User: The target is a DUF6913 domain-containing protein from Flavobacterium. Where does this 66-residue minibinder sit on it?

Target: MRVVFQRKKALLADLVSKGIVEENIKIVVYKDKIDKKEAYTCPTFGIKNLNLKGEITENLLKDFIKEEFDLLISYYDIEKAMLMLVTQNSKAKFKVGFTSIDKRLNRVMIDTNVREHKVFVNELFKYLKNIKPNII

Starting binder: SIDGLRIKIVINEDDNSPALAFRAERERASRNPDYRRIYERVKSNLDKQESSSASSSDDSDPRIRI

The predicted pose of the binder on its target:
């Protein structure tokens, strides 16, 4: 028997525990391979969401990128082209990610990994409260 | 306030180790020229951004590691 840990659910729970209103959170999920038989509960994208010119073709993903949020969390610790493209093009007042990713993509980089979601959220909010109180 | 903070998240749900993910990513790039072109575009845009920032006198926006 195998328990599948869903990274997005853990991160969401931690953010809500810090006082974030769940309806103010939007998530898009990247997967290397999209299973056509699976019913995804969140907008999910992969490399095939590009046309021959390398443009993003999924309307939900395009809307996600264009809408300005206060904070963009790029929750990946391994460089992948589609993930970095979304981070680079997304409108957000503040961008946070991991130190293992090209330092130019994010304003703040947290030195941990995707398995340590509690560490990530705790360090992020410590920074927001102490260094950038105007964002909160 | 925290209750008004709007957050968007782009998340990788794949479960690869860094070494396996690096190999898989390079193999994928060799099979899909759009992938390589996108990666190079991202890096090129970052290079242009860094060059333009170097000509600016504004230091109010440093990149922070924590």
């Amino acid at each position: 028997m195998r328990v599948v840990f869903q990274r997005k659910k853990a991160l969401l729970a931690d953010l809500v525990s810090k006082g974030i209103v769940e309806e103010n959170i939007k998530i898009v999920v990247y997967k290397d391979k999209i299973d056509k038989k699976e019913a995804y509960t969140c907008p999910t994208f992969g490399i095939k969401n590009l046309n021959l010119k390398g443009e993003i073709t999924e309307n939900l993903l395009k809307d996600f990128i264009k809408e300005e949020f206060d904070l963009l969390i790029s929750y990946y610790d391994i460089e992948k082209a589609m993930l970095m493209l979304v981070t680079q093009n997304s409108k957000a007042k503040f961008k946070v990610g991991f130190t293992s990713i090209d330092k130019r993509l994010n304003r703040v980089m947290i030195d941990t990994n995707v398995r340590e979601h509690k560490v990530f959220v705790n360090e992020l909010f410590k920074y927001l409260k102490n260094i950038k109180p105007n964002i909160i | 306030s925290i209750d008004g903070l709007r957050i968007k998240i782009v998340i990788n749900e794949d479960d690869n180790s860094p070494a396996l993910a690096f190999r898989a990513e390079r193999e994928r790039a060799s099979r899909n020229p759009d992938y390589r072109r996108i990666y190079e575009r991202v890096k090129s845009n970052l290079d242009k951004q860094e060059s333009s920032s170097a000509s600016s006198s504004d230091d109010s926006d440093p990149r922070i590691r924590i």

Expert: The binder's strand, residues 6 to 12, pairs between target strands around K26 and I73. Its two helices lie against the target around I78 to Q88 and R104, and its C-terminal tail runs beside target R107 to D111. All structures and outcomes here come from a prediction model, not from laboratory measurement.

User: What does the replacement N45->F do in the binder's second helix?

Expert: It is predicted to be tolerated. Both side chains rest against target Q88, so the ring finds no new partner. The starting design remains the current lead.

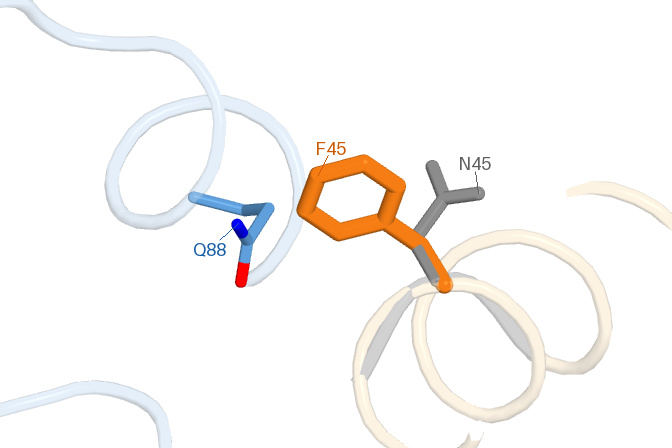
N45->F beside target Q88, with the old side chain gray, the new one orange and target residues blue. Here and below, any dashes link polar atoms that lie close in one sampled model; the discussion ignores those that don't recur across predictions.

User: And R65->V, in the tail?

Expert: No real change is expected. Valine touches target T99 as arginine does, suggesting that this contact needs no positive charge.

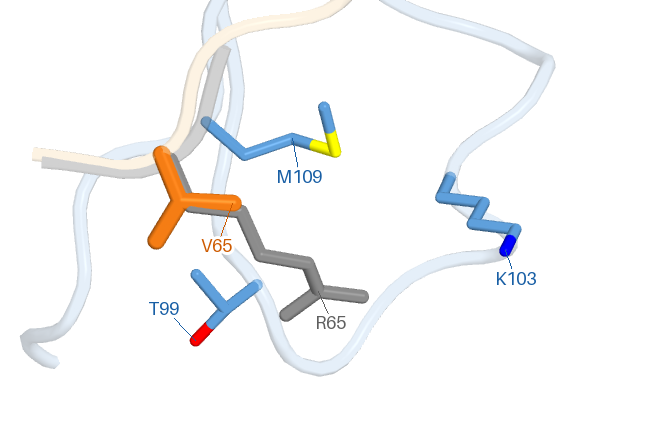
R65->V with target T99, K103 and M109.

User: What about I66->R, at the tail's tip?

Expert: This variant is predicted to be neutral. Isoleucine lies against target V108, I110 and Y127 and makes backbone hydrogen bonds with M109 and D111. Arginine holds no lasting contact, and binder R63 loses contacts too. The contacts don't explain why this costs so little.

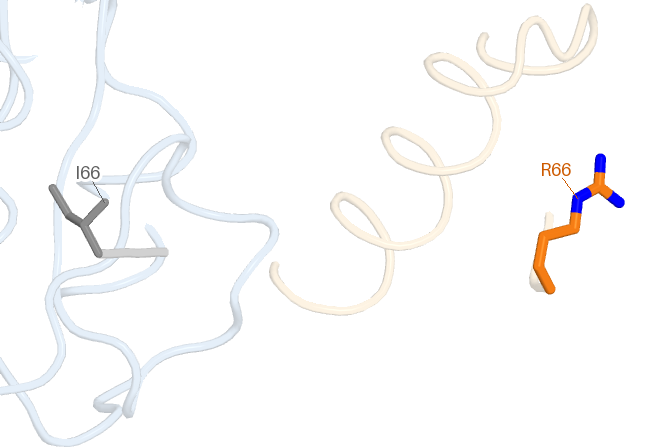
I66->R, with the old binder overlaid on the new pose and no target residue close enough to draw.

User: How does R63->N fare?

Expert: Predicted binding stays about level. Arginine hydrogen-bonds to the backbone of target R104 and N106. Asparagine bonds to that of K103 and N106 and touches M109, apparently an even trade.

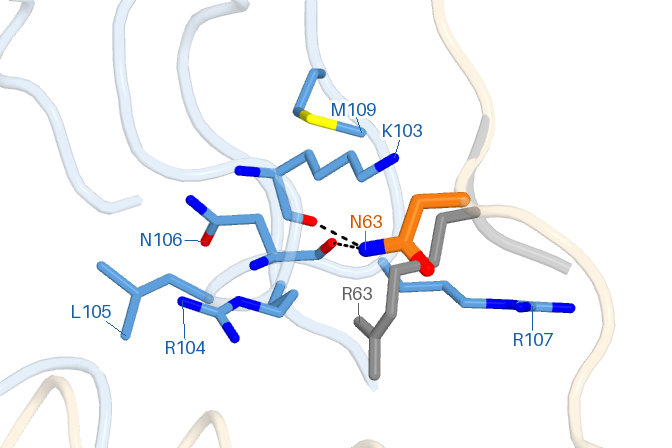
R63->N with target K103, R104, N106 and M109.

User: What happens with A24->R, in the first helix?

Expert: It is predicted to improve binding, and this variant becomes the current lead. Neither alanine nor arginine keeps in contact with the target, and elsewhere binder D14 merely stops touching target K31, so the contacts leave the gain unexplained.

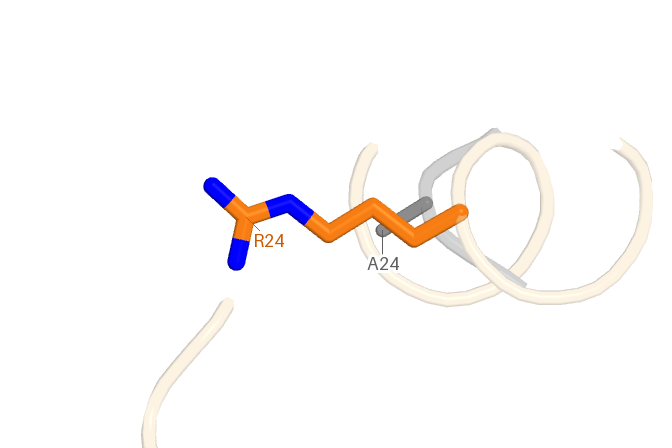
A24->R, with no target residue near enough to show.

User: With R24 carried forward, what does N45->Q do?

Expert: It is expected to hurt. In the current lead, asparagine only grazes target Q88. The longer glutamine settles against it, as does binder L46, while binder V42 loses its packing and backbone hydrogen bond there and L46 leaves target D102. Since phenylalanine is tolerated in the starting design, this rearrangement is a likelier cause than size alone.

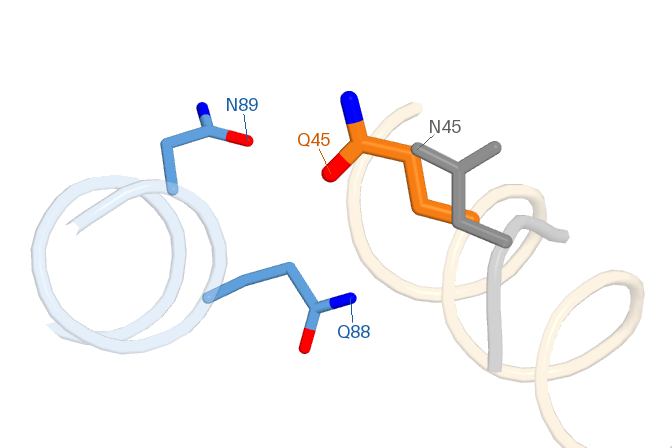
N45->Q beside target Q88 and N89.

User: And R6->K, where the binder's strand begins?

Expert: The swap is predicted to be tolerated. Lysine keeps the salt bridge to target E67, the packing against N24 and F69, and the backbone pairing. The hydrogen bond to the backbone of target E68 disappears and seems dispensable.

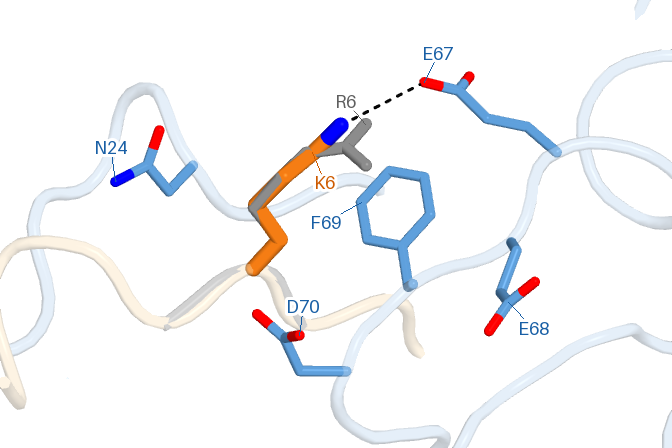
R6->K with target N24, E67, E68 and F69.

User: What about K8->A, further along the strand?

Expert: This is predicted to impair binding. Lysine hydrogen-bonds to the backbone of target F64, I65, E67 and K91. Alanine retains the strand pairing and contact with target F64, F69 and L72, but cannot make those side-chain bonds. Backbone carbonyls suit lysine's charged tip, so its loss probably explains the result, although binder R6 and I9 also shed some packing.

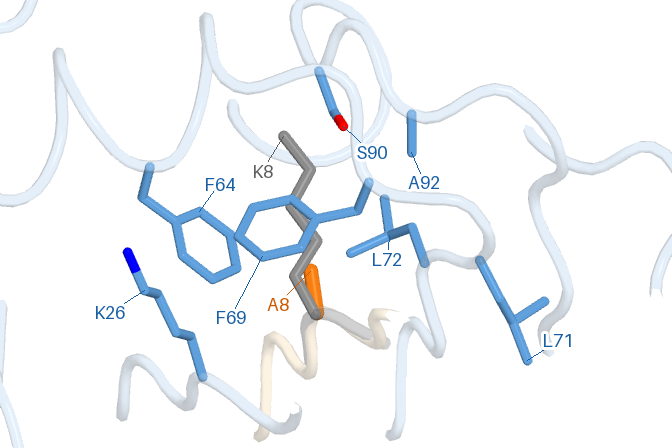
K8->A among target F64, F69 and L72.

User: How does I66->Y compare with the current lead?

Expert: It is expected to make little difference. Tyrosine keeps contact with target E123, gives up V108 and Y127, and pairs its backbone with D111 instead of M109. As with arginine here, isoleucine's packing appears unnecessary.

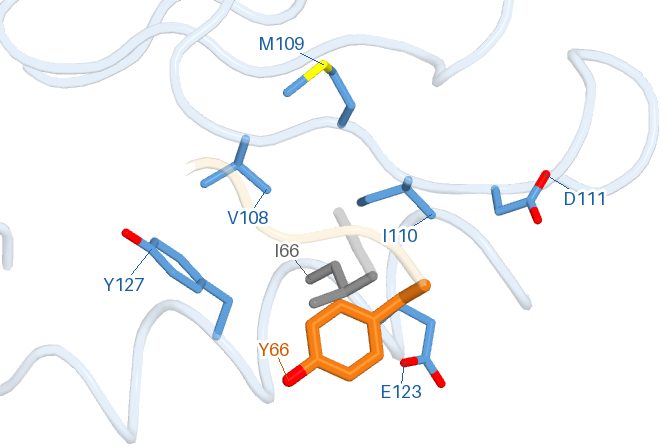
I66->Y with target V108, M109, D111, E123 and Y127.

User: What does V10->A do in the strand?

Expert: It is predicted to be damaging. Valine nestles among target V28, F45, S74 and V86, a mostly hydrophobic group. Alanine keeps only the backbone bonds to target I73 and Y75, probably leaving a cavity. A new salt bridge from binder E25 to target K80 apparently cannot compensate.

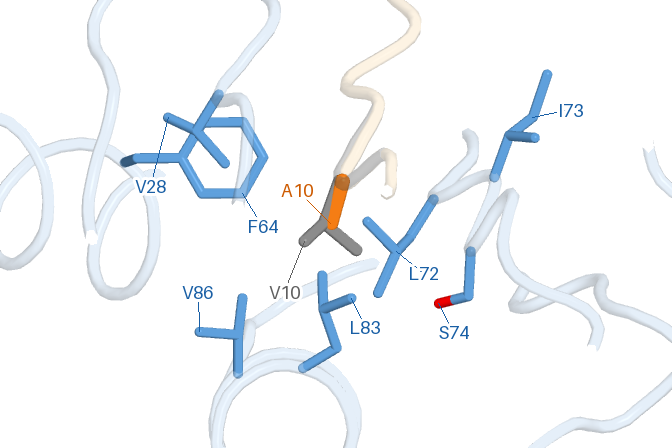
V10->A among target V28, F64, S74 and V86.

User: And I64->D, in the tail?

Expert: Binding is predicted to hold steady. Aspartate loses contact with target V108, but preserves the backbone pairing with R107 and M109 and still touches Y127, now with a hydrogen bond. That polar contact may offset the lost hydrophobic one.

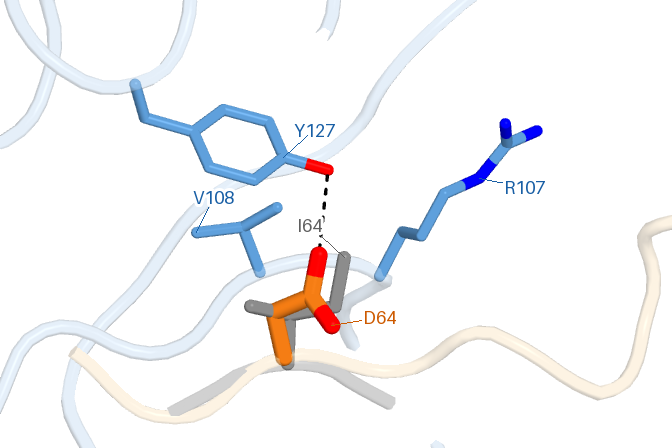
I64->D with target R107, V108 and Y127.

User: What about R63->V?

Expert: Valine is predicted to be tolerated. It trades arginine's hydrogen bond to the backbone of target N106 for contact with M109. Charged, polar and hydrophobic side chains all seem acceptable here.

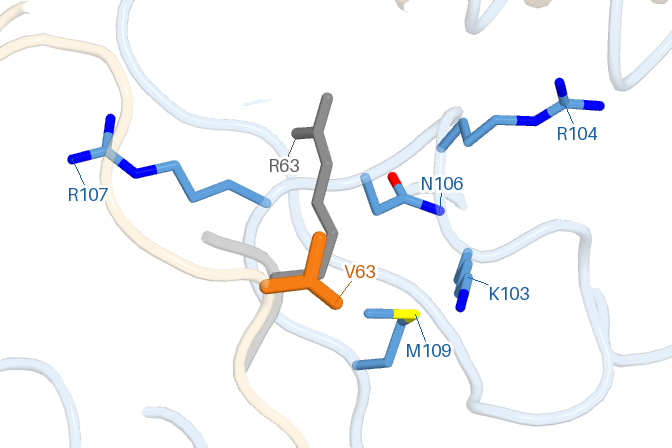
R63->V with target N106, R107 and M109.

User: How does D14->Y fare, in the loop after the strand?

Expert: It is expected to hurt. Aspartate forms a salt bridge with target K80, despite lying near the negatively charged D32. Tyrosine instead hydrogen-bonds to target D77 and the backbone of I78, and touches I78 and V114. Its neighbours gain some contacts, but binder N12 loses backbone bonds to target R7 and Y75. The missing salt bridge and frayed strand end may outweigh the gains.

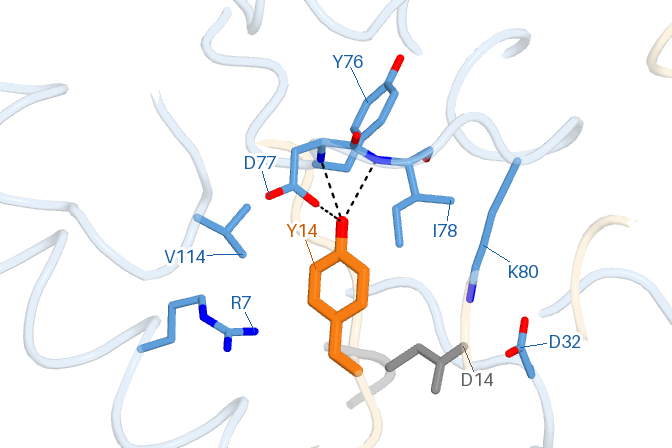
D14->Y with target D32, D77, I78, K80 and V114.

User: And R65->H?

Expert: The predicted effect is neutral. Arginine only brushes target T99, K103 and M109, and histidine is similarly loose beside M109, D111 and E123, so there seems little to lose.

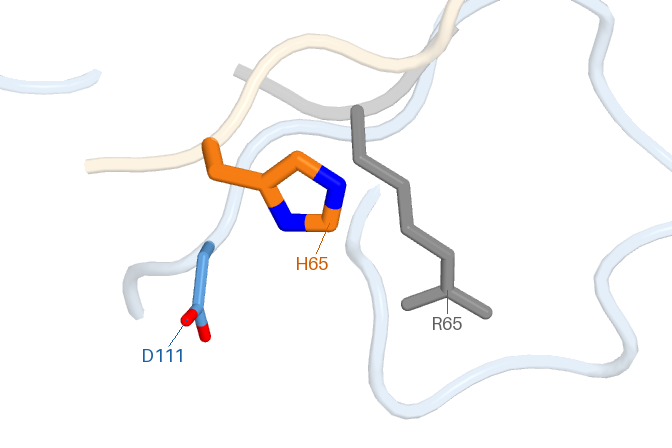
R65->H near target D111, with the old binder overlaid on the new pose.

User: What does I38->V do in the second helix?

Expert: It is predicted to be tolerated. Valine is one carbon smaller but still meets target L50, G54, A81 and L85, so either branched side chain appears to suit this nonpolar patch. The current lead still carries only A24->R.

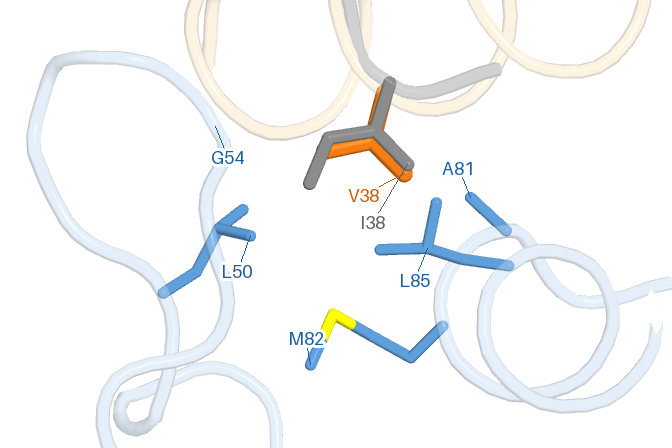
I38->V among target L50, G54, A81 and L85.

User: What about A21->Q, in the first helix?

Expert: It is predicted to be advantageous, and the variant becomes the current lead. Alanine touches only target I78, whereas glutamine also reaches K80 and hydrogen-bonds to it. Binder E25 and Y39 gain bonds to the nearby target backbone, though some hydrogen bonds are lost, including that between binder E13 and target Y30. Glutamine's reach and its amide, a good partner for lysine, plausibly account for the gain.

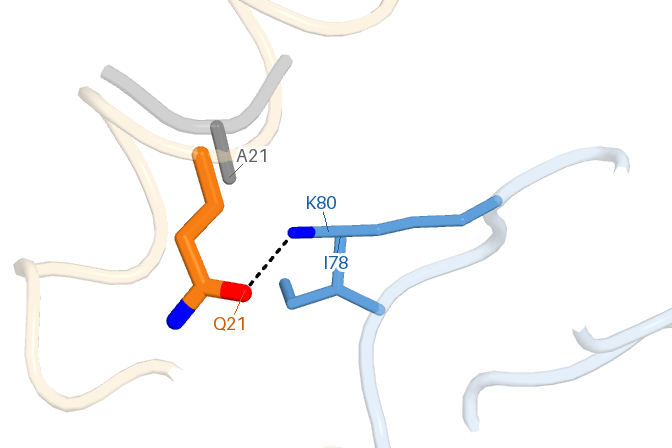
A21->Q beside target I78 and K80.

User: Which design is best overall?

Expert: The one carrying A24->R and A21->Q and no other replacement. It is predicted to be far better than the start, with a confidently modelled interface.

Final binder: SIDGLRIKIVINEDDNSPALQFRRERERASRNPDYRRIYERVKSNLDKQESSSASSSDDSDPRIRI

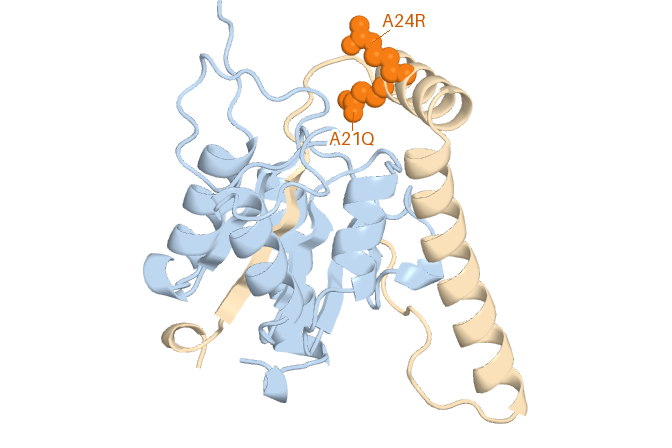
The final complex, with the target pale blue, the binder pale orange and the side chains from A21->Q and A24->R as orange spheres.

User: What does this target want from a binder?

Expert: The predictions favor a strand paired with the target on both edges. Within it, they prefer lysine at binder position 8 to reach the target's backbone, and valine at 10 to fill a hydrophobic space. Either arginine or lysine serves at 6, beside target E67. Beyond the strand, they favor aspartate at 14 and glutamine at 21, both engaging target K80, and arginine at 24 for reasons the contacts don't reveal. Isoleucine and valine both suit binder position 38.

Tail positions 63 to 66 accept varied single replacements with little predicted gain or loss. The changes to avoid are those expected to impair binding: alanine at 8 or 10, tyrosine at 14 and glutamine at 45. The latter two suggest that a new contact is worth little if it displaces those of its neighbours.